The starting design was an antibody Fv modelled against an ATP-cone domain-containing protein from the Microgenomates group. Every structure and outcome here came from computation, and no binding was measured.

Target sequence: MKLWYDIEAMELMIRKRNGNLEPYDAEKIVRVTTAAGLRPIDASELAEKVTRWIELQAKKNPQVTSIQIRDKVFKELEKVNKYASGLYAWYQNLKDKKYTARD

Starting design: VH: QVQLQQSGAEVKKPGESLKISCKGSGYSFTLHPIGWVRQMPGKGLEWMGIIDPDESSSRYSPSFQGQVTISADKSISTAYMQWSSLKASDTAMYYCARDGELDEDDDFGDNLFAFDIWGQGTMVTVSS VL: DIQMTQSPSTLSASVGDRVTITCRASQSIGNELAWYQQKPGKAPKLLIYQAYTLQSGVPSRFSGSESGTEFTLTISSLQPDDFATYYCQQILKLPLTFGQGTKLEIK

A model of the two together, with the target as the first chain:
């Protein structure tokens, strides 16, 4: 089994807050969790866990949301690194304000 | 126009306290982090820390943690840097800079943009 | 922490030259890199963000590129206004870090 093409998960569609769909991109998770303080290898491992979770969710409910992914990433960070979960939350709060102030 | 206006140059003695300011105008102050950057005479740029001015929550470079206090008063769109006891080695130019606009359609991804607007700088001179 | 190593420290060039400044990250940062220009006595000015993208108002003679952890700022035809000090900065991870700078001087 060639697992390196399992990133065909980019075919998974994620519903954004604005209602639009976009392909799932696991590299965003690696990037934001590295920014939160994880080593790149740990960030990749966390991203793999979230990807498998998304694949399972998509089988039950085909419309996985960006907010569900954000919340799953936070929960996984809390388990492994409280500092990283705190900094991640700090970053996500900045983004949330942007959306509430768009108008 | 989007601007960051910094307080004027300071001449201080070692041991004195100092609070310098950075006032934002022309944009929604609470939606953009403010970073602080030191430049010692003839030297490069050093990131000191960053603040979310809406919640007054700061993150510091390890090199500056405990050396300065970064704060903000969102009611007057102003960020501050403060020393409780200046040293001669604090002699430098201090810039504030705004973190710019991220892609508004990116719910999840990049966390910071780049410093797209800079204050004019505050020269701090600390000498006997 | 992510170190940014910039080269050269000083570069002498003439008007019309093509110049290249390099910045290397100590670990992968994706495209999370900015380039700044600073003239004596002035605040830095953002030139390029996300490794490739020109900030509004920046002349098209400036360009950015990336190969792995190595980033390059190129000025295709140097103008008198371009003599300045240039800094790269990684923006992926706190603490944010700058390269040590490259002073571009008139030959």
């Amino acid at each position: 089994m060639k697992l390196w093409y399992d990133i065909e998960a980019m075919e998974l569609m994620i519903r954004k807050r604005n209602g639009n769909l976009e392909p799932y991109d696991a590299e965003k998770i690696v990037r934001v969790t590295t920014a939160a303080g994880l080593r790149p290898i740990d960030a990749s491992e966390l991203a793999e866990k979230v990807t498998r979770w998304i694949e399972l969710q998509a089988k039950k409910n085909p419309q996985v949301t960006s907010i569900q992914i954000r919340d799953k990433v936070f929960k996984e960070l809390e388990k492994v690194n409280k500092y990283a979960s705190g900094l991640y939350a700090w970053y996500q709060n900045l983004k949330d304000k942007k959306y509430t102030a768009r108008d | 126009q989007v601007q960051l206006q910094q307080s004027g140059a300071e001449v201080k003695k070692p041991g004195e306290s100092l609070k310098i300011s950075c006032k934002g105008s022309g944009y929604s102050f609470t939606l953009h982090p403010i970073g602080w950057v030191r430049q010692m005479p003839g030297k490069g740029l050093e990131w000191m820390g960053i603040i979310d001015p809406d919640e007054s929550s700061s993150r510091y470079s390890p090199s500056f943690q405990g050396q300065v206090t970064i704060s903000a008063d969102k009611s007057i769109s102003t960020a501050y840097m403060q020393w409780s006891s200046l040293k001669a080695s604090d002699t430098a130019m201090y810039y504030c800079a705004r973190d710019g606009e991220l892609d508004e359609d990116d719910d999840f991804g990049d966390n910071l943009f780049a410093f797209d607007i800079w204050g004019q700088g505050t020269m701090v001179t600390v000498s006997s | 922490d992510i170190q940014m190593t910039q080269s050269p420290s000083t570069l002498s060039a003439s008007v019309g030259d093509r110049v290249t400044i390099t910045c290397r990250a100590s670990q992968s940062i994706g495209n999370e890199l900015a380039w700044y220009q600073q003239k004596p006595g002035k605040a830095p000015k953002l030139l390029i963000y996300q490794a490739y993208t020109l900030q509004s108002g920046v002349p098209s003679r400036f360009s950015g590129s990336e190969s792995g952890t190595e980033f390059t700022l190129t000025i295709s035809s140097l103008q008198p206004d371009d003599f300045a000090t240039y800094y790269c900065q990684q923006i992926l991870k706190l603490p944010l870090t700058f390269g040590q700078g490259t002073k571009l001087e008139i030959k």

HC and LC mark the antibody's heavy and light chains, numbered sequentially along each chain, and residues with neither label belong to the target. The long, acidic CDR-H3 loop paired with Arg17, Lys28 and Arg102, while its HC Phe108 rested against Lys28, Ile29, Val32 and Arg70. CDR-H1 and CDR-H2 lay along a helical stretch bearing Trp90, Leu94 and Lys97, and CDR-L3 reached Arg31, Ala35 and Leu87.

Round 1 changed HC aspartate 103 and HC aspartate 107 to glycine, and predicted binding was weaker. HC Asp103 had no steady partner, but HC Asp107 had made a salt bridge with Arg17 and a hydrogen bond to Ser66. Glycine there offered only a backbone hydrogen bond to Gln92, and neighboring salt bridges to Lys28 and Arg102 also disappeared. Removing acids from a loop facing basic residues probably cost something, as may the added flexibility.

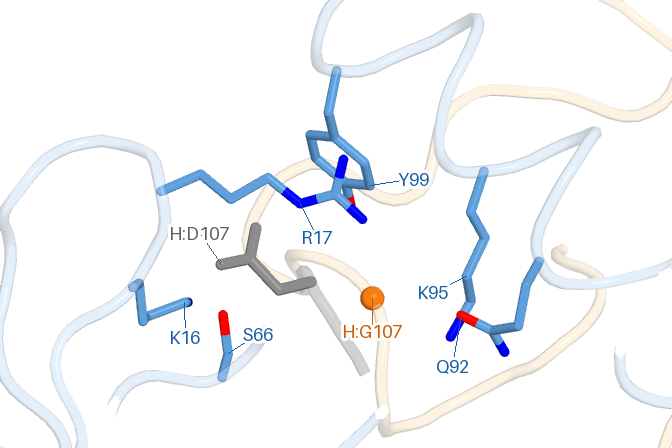
HC aspartate 107 to glycine near Arg17, Ser66 and Gln92, with the old side chain in gray, the new one in orange and target residues in blue. Here and below, any dashes link polar atoms that lie close in one sampled model; some don't hold up in repeat predictions, and the text doesn't count them.

Round 2 combined HC aspartate 52 to lysine with HC leucine 102 to tryptophan, and predicted affinity fell sharply. HC Asp52 had lain against Trp90 and Leu94 and paired with Lys97, while HC Leu102 had only grazed Lys98. The variant could not be placed on the target reliably. Repulsion from Lys97 or the bulk of tryptophan could have been responsible.

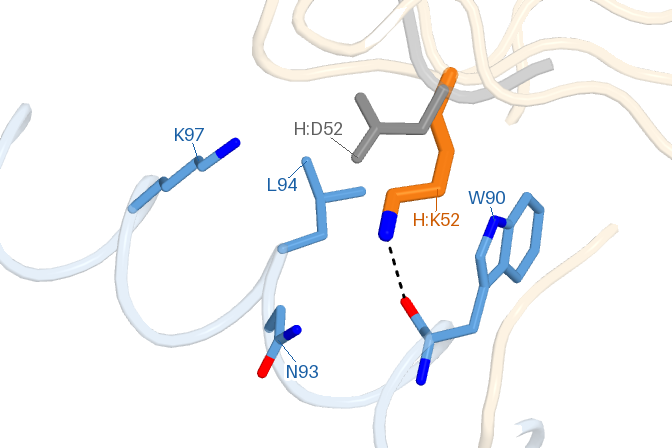
HC aspartate 52 to lysine, with Trp90, Leu94 and Lys97.

In round 3, HC glycine 109 to glutamate and HC aspartate 110 to tyrosine were together expected to hurt. The glutamate kept glycine's backbone hydrogen bond to Lys95 and added a salt bridge to Arg31. The tyrosine covered Val32, Ala35 and Tyr91, where aspartate had merely brushed Lys95. HC Asn111 lost its contact with Tyr91, but otherwise the contacts did little to explain the decline.

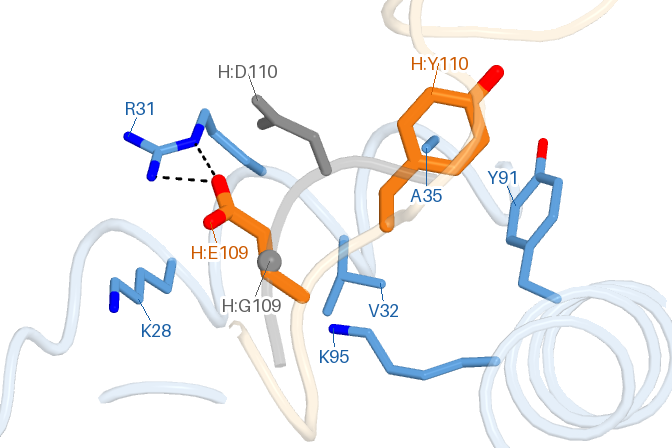
HC glycine 109 to glutamate and HC aspartate 110 to tyrosine, near Arg31, Val32, Ala35 and Tyr91.

Round 4 brought HC phenylalanine 108 to tyrosine and LC leucine 92 to tyrosine, and predicted binding was stronger. HC Tyr108 stayed against Lys28 and Ile29, reached Tyr24, Ser66 and Ile69, and hydrogen-bonded to the backbone of Asp25. LC Tyr92 kept leucine's contact with Arg31 while adding Ala35 and a hydrogen bond to the Arg31 backbone. Tyrosine can cover a surface with its ring and anchor itself with its hydroxyl, which may have mattered at either site. Both substitutions entered the working design.

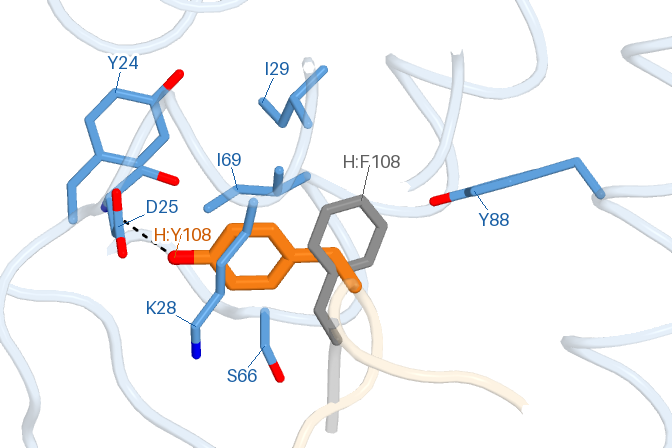
HC phenylalanine 108 to tyrosine, among Tyr24, Asp25, Lys28, Ile29, Ser66 and Ile69.

Round 5 paired HC asparagine 111 to serine with LC isoleucine 29 to arginine, leaving a design less likely to bind, by the model. Serine lay against Tyr91 as asparagine had. In CDR-L1, where isoleucine had just reached Arg31, arginine rested against it and formed a salt bridge with Glu27. Crowding two positive charges may have offset that gain, but the serine could also have been the cause.

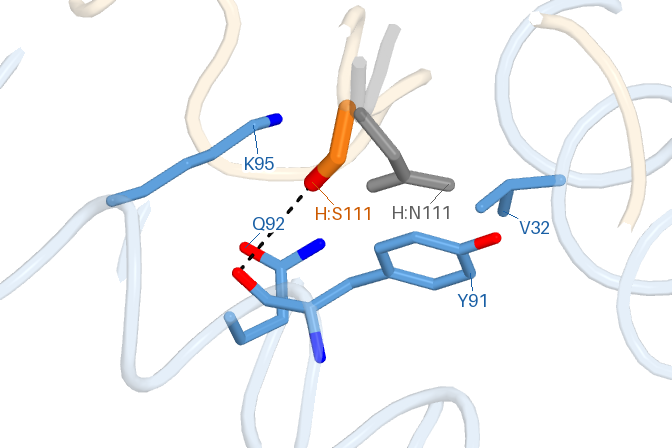
HC asparagine 111 to serine, with Tyr91, Gln92 and Lys95.

LC tyrosine 92 to aspartate, in round 6, was predicted to be harmful. The hydrogen bond to the Arg31 backbone vanished, and close packing on Arg31 and Ala35 dwindled to a glancing touch. An acid might seem a natural partner for arginine, but no salt bridge formed, perhaps because aspartate was too short.

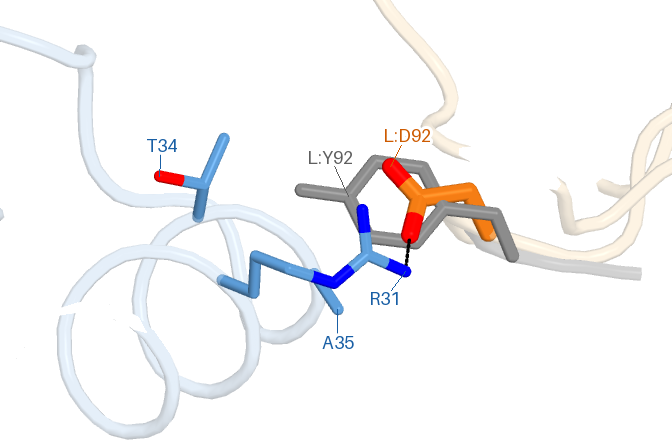
LC tyrosine 92 to aspartate, beside Arg31, Thr34 and Ala35.

Round 7 changed HC aspartate 52 to isoleucine, and predicted affinity held about level. Isoleucine kept the contact with Trp90 but gave up Leu94 and the Lys97 salt bridge, while HC Leu102 gained contacts with Leu94, Lys95 and Lys98. That salt bridge thus appeared dispensable, possibly because HC Asp54 also paired with Lys97. The working design kept aspartate.

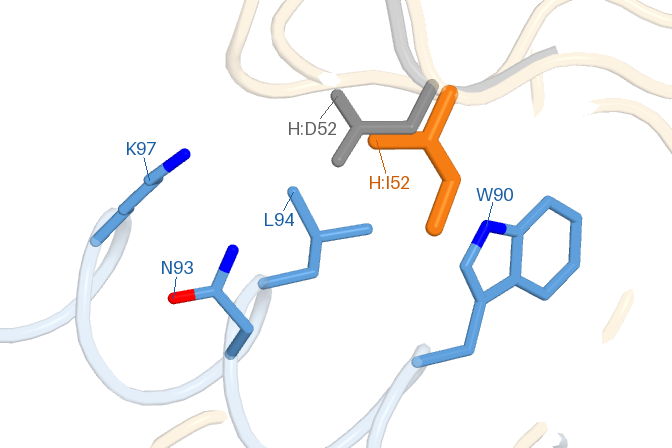
HC aspartate 52 to isoleucine, near Trp90, Leu94 and Lys97.

With LC tyrosine 92 to alanine in round 8, predicted binding was much weaker. A lone methyl group could only graze Ala35, and both the packing and the hydrogen bond at Arg31 were gone. HC Glu104 picked up a salt bridge to Arg102, which evidently did not compensate. As a single substitution, this suggested that the tyrosine side chain carried real weight.

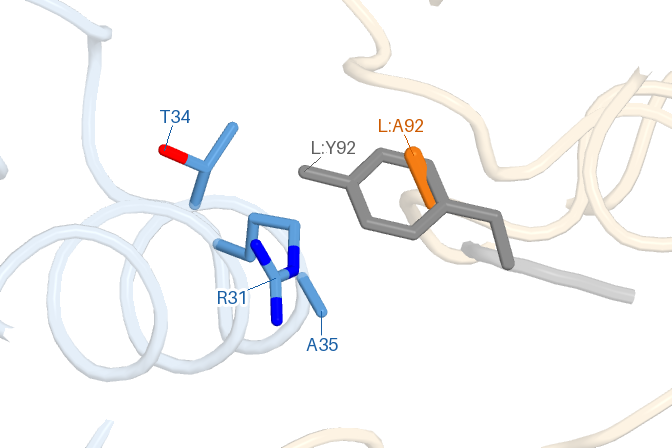
LC tyrosine 92 to alanine, with Arg31, Thr34 and Ala35.

Round 9 made two substitutions, LC isoleucine 29 to aspartate and LC tyrosine 92 to methionine, and predicted affinity fell. Like the isoleucine before it, aspartate made only marginal contact around Arg31. Methionine brushed Ala35 without reproducing tyrosine's hold on Arg31, and HC Arg59 came off Trp90. A flexible, nonpolar chain seemed a poor stand-in for the ring, although the aspartate may have contributed.

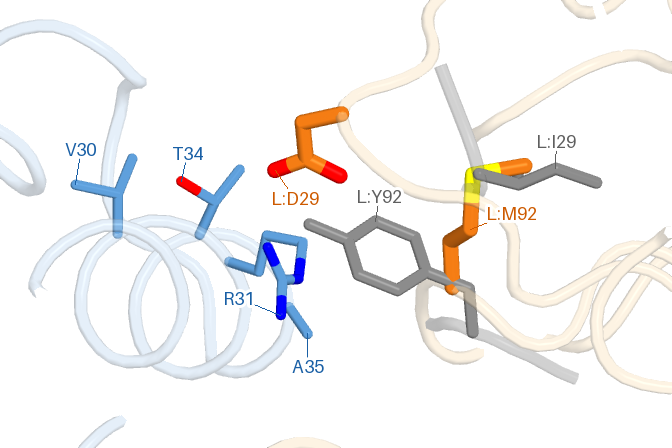
LC tyrosine 92 to methionine and LC isoleucine 29 to aspartate, near Val30, Arg31, Thr34 and Ala35.

Round 10 tested HC asparagine 111 to tryptophan, which was expected to hurt. Asparagine had rested on Tyr91, and the indole spread further, over Val32, Ala35, Ala36 and Leu87. Meanwhile HC Ile50 and HC Arg59 lost Trp90, and HC Asp52 lost Leu94. The large ring may have wedged CDR-H2 away from its helix, buying local contact at the expense of a neighboring patch.

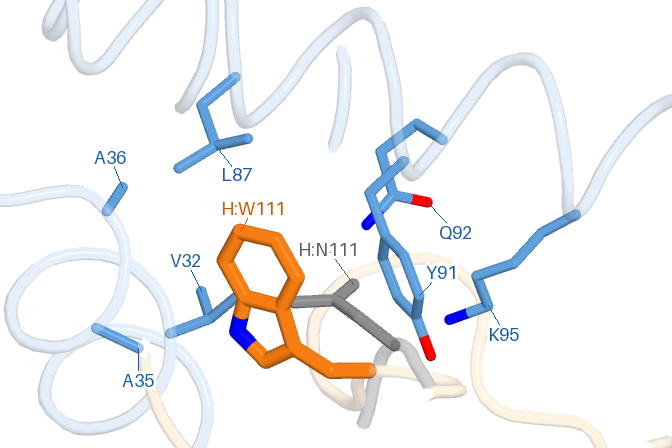
HC asparagine 111 to tryptophan, among Val32, Ala35, Ala36, Leu87 and Tyr91.

In round 11, HC serine 57 to threonine with HC glycine 109 to asparagine was predicted to be harmless, with no clear benefit. Threonine, which also has a hydroxyl, preserved serine's hydrogen bonding to Trp90. Asparagine exchanged glycine's backbone bond to Lys95 for contact with Lys28 and a hydrogen bond to Arg31, while HC Asp107 lost its salt bridge to Arg17. Gains and losses may have cancelled, and neither substitution was kept.

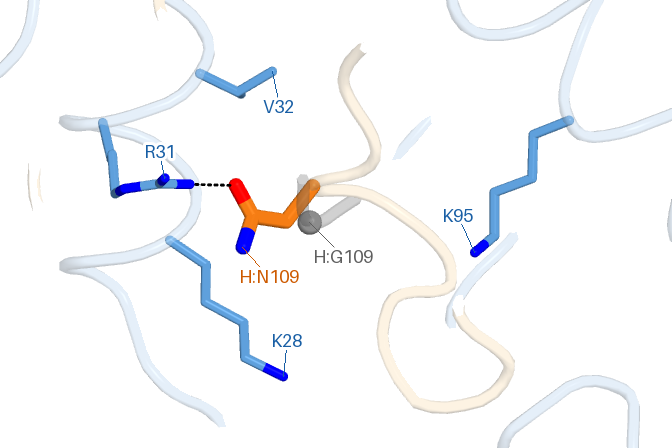
HC glycine 109 to asparagine, with Lys28, Arg31 and Lys95.

Round 12 changed LC leucine 94 to methionine, and predicted affinity rose. In the working design, leucine had made only light contact with Leu87 and Tyr91, whereas methionine settled against Leu87 and Trp90. Its longer, unbranched chain probably fitted this hydrophobic helix face more closely. HC Pro33 also gained contact with Trp90, and HC Asp107 with Ile67. The methionine was carried forward.

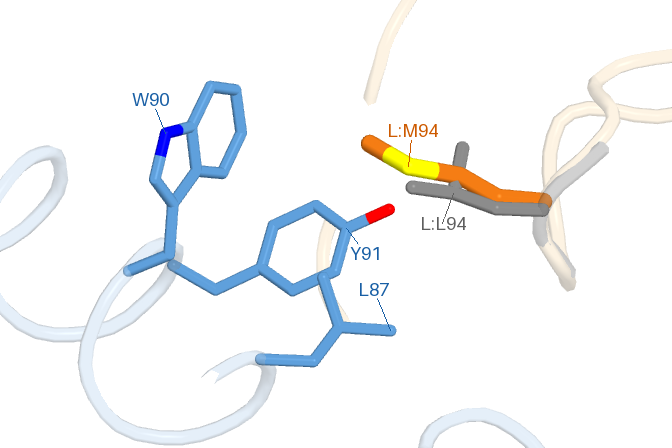
LC leucine 94 to methionine, beside Leu87, Trp90 and Tyr91.

LC glycine 30 to tyrosine followed in round 13, leaving predicted binding essentially unchanged. Glycine had no consistent contact, while tyrosine lay against Glu27 and Arg31 and hydrogen-bonded to Glu27. CDR-H3 contacts shifted too, with HC Asp105 losing its salt bridge to Arg102. Extra contact at this edge brought no apparent net gain, and glycine stayed.

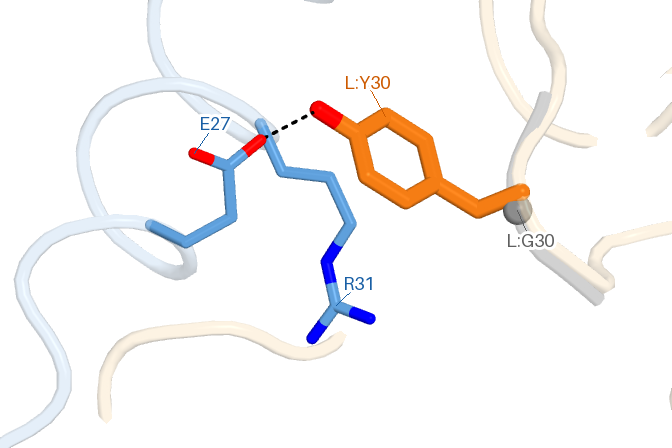
LC glycine 30 to tyrosine, with Glu27 and Arg31.

Round 14, HC glycine 109 to phenylalanine, made the design neither more nor less likely to bind, by the model. The ring covered Lys28 and Val32 in place of glycine's backbone bond to Lys95, but the loop lost salt bridges to Arg17, Lys28 and Arg102. As with asparagine, there seemed to be room for a side chain, at some cost to nearby charge pairs. The substitution was set aside.

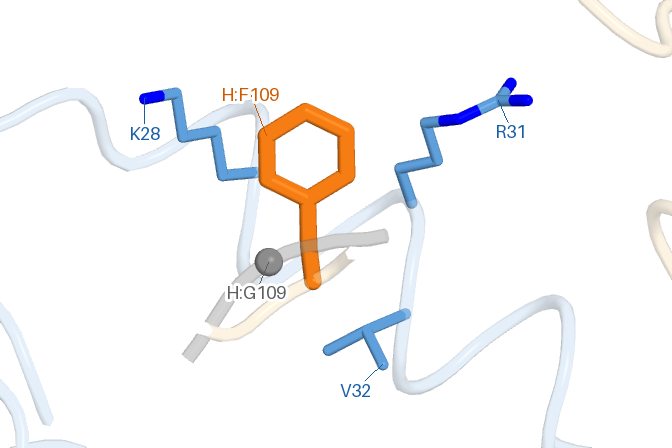
HC glycine 109 to phenylalanine, near Lys28, Arg31 and Val32.

In round 15, LC tyrosine 92 to serine was expected to hurt badly. Like alanine, serine skimmed Ala35 and lost Arg31 altogether. A hydroxyl alone was apparently of little use without the ring that had extended it to the target's backbone and supplied the packing.

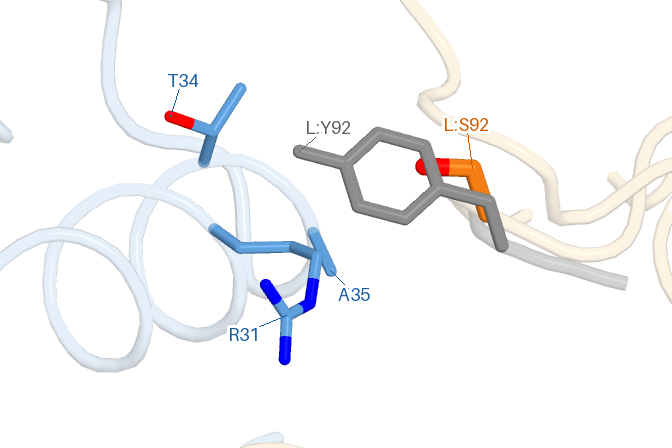
LC tyrosine 92 to serine, alongside Arg31, Thr34 and Ala35.

Round 16 took LC tyrosine 92 to arginine, and predicted binding was weaker. Arginine was long enough to keep the packing and backbone hydrogen bond at Arg31, and it added a hydrogen bond to Thr34. However, it gave up Ala35 and put a positive charge close to Arg31, while HC Tyr108 lost contact with Tyr24 and Arg70. Reach may explain why it fared better than alanine or serine, and repulsion why it trailed tyrosine.

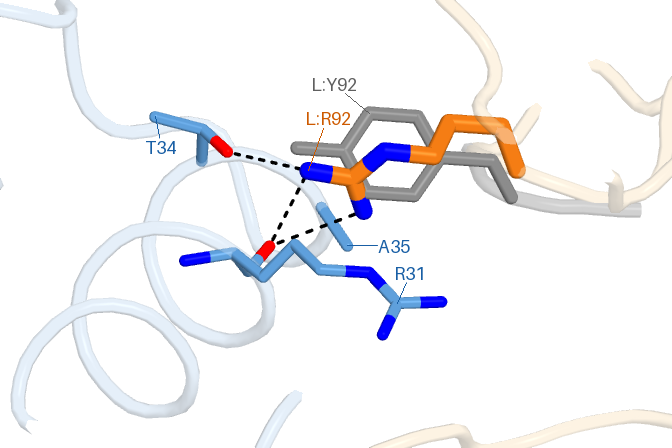
LC tyrosine 92 to arginine, with Arg31, Thr34 and Ala35.

HC proline 33 to alanine, in round 17, was predicted to be helpful. Proline had sat against Trp90 and Leu94, which alanine hardly reached, so the local contacts did not explain the gain. Elsewhere, HC Leu102 met Tyr99, and both it and HC Asp103 formed backbone hydrogen bonds to Arg102, although HC Asp105 lost its salt bridge there. Removing the rigid ring from CDR-H1 may have let CDR-H3 settle differently. Alanine joined the working design.

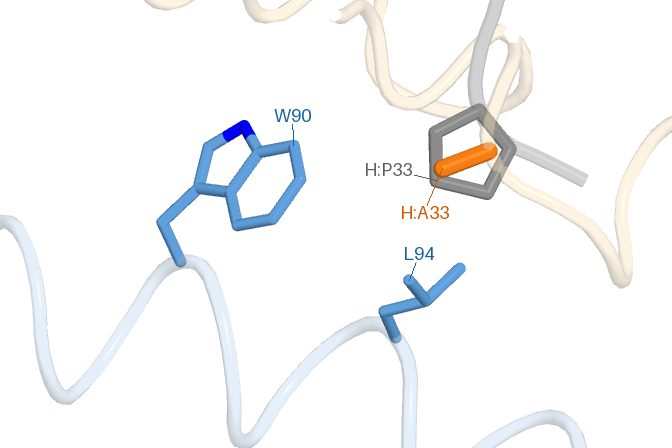
HC proline 33 to alanine, beside Trp90 and Leu94.

That design was the best overall, combining HC Ala33, HC Tyr108, LC Tyr92 and LC Met94. Its predicted binding was much stronger than the starting design's, and its interface was modelled with confidence.

Final design: VH: QVQLQQSGAEVKKPGESLKISCKGSGYSFTLHAIGWVRQMPGKGLEWMGIIDPDESSSRYSPSFQGQVTISADKSISTAYMQWSSLKASDTAMYYCARDGELDEDDDYGDNLFAFDIWGQGTMVTVSS VL: DIQMTQSPSTLSASVGDRVTITCRASQSIGNELAWYQQKPGKAPKLLIYQAYTLQSGVPSRFSGSESGTEFTLTISSLQPDDFATYYCQQIYKMPLTFGQGTKLEIK

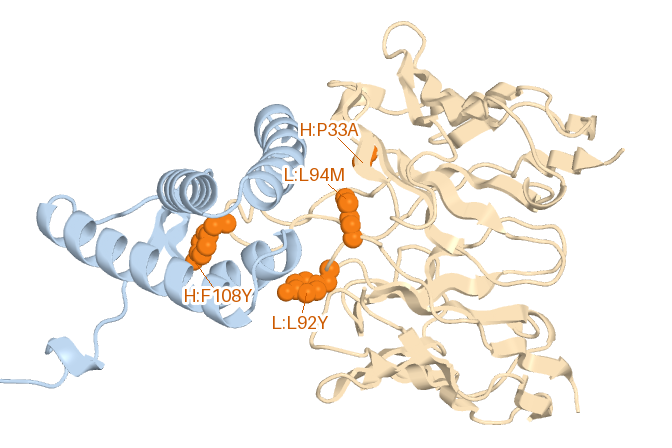
The whole final complex, with the target in pale blue, the binder in pale orange and side chains that differ from the start as orange spheres.

Against this target, the predictions favored an acidic CDR-H3, with HC residues 104 to 107 facing Lys16, Arg17, Lys28 and Arg70. They favored an aromatic side chain at HC 108 among Tyr24, Ile29 and Ile69, although tyrosine's advantage over phenylalanine was never isolated. The clearest preference was for tyrosine at LC 92, long and uncharged, covering Arg31 and Ala35 and bonding to the backbone. On the helix bearing Leu87, Trp90 and Tyr91, they favored a flexible hydrophobic residue at LC 94, a small one at HC 33, and keeping asparagine at HC 111, with CDR-H2 resting on Trp90.

The predictions argued against small or charged residues at LC 92 and tryptophan at HC 111. Less certainly, since these came from paired substitutions, they discouraged stripping acids from CDR-H3 or placing lysine at HC 52 near Lys97. Bulk at HC 109 or LC 30 was tolerated without predicted benefit, so a new contact was best judged alongside whatever the rest of the interface gave up for it.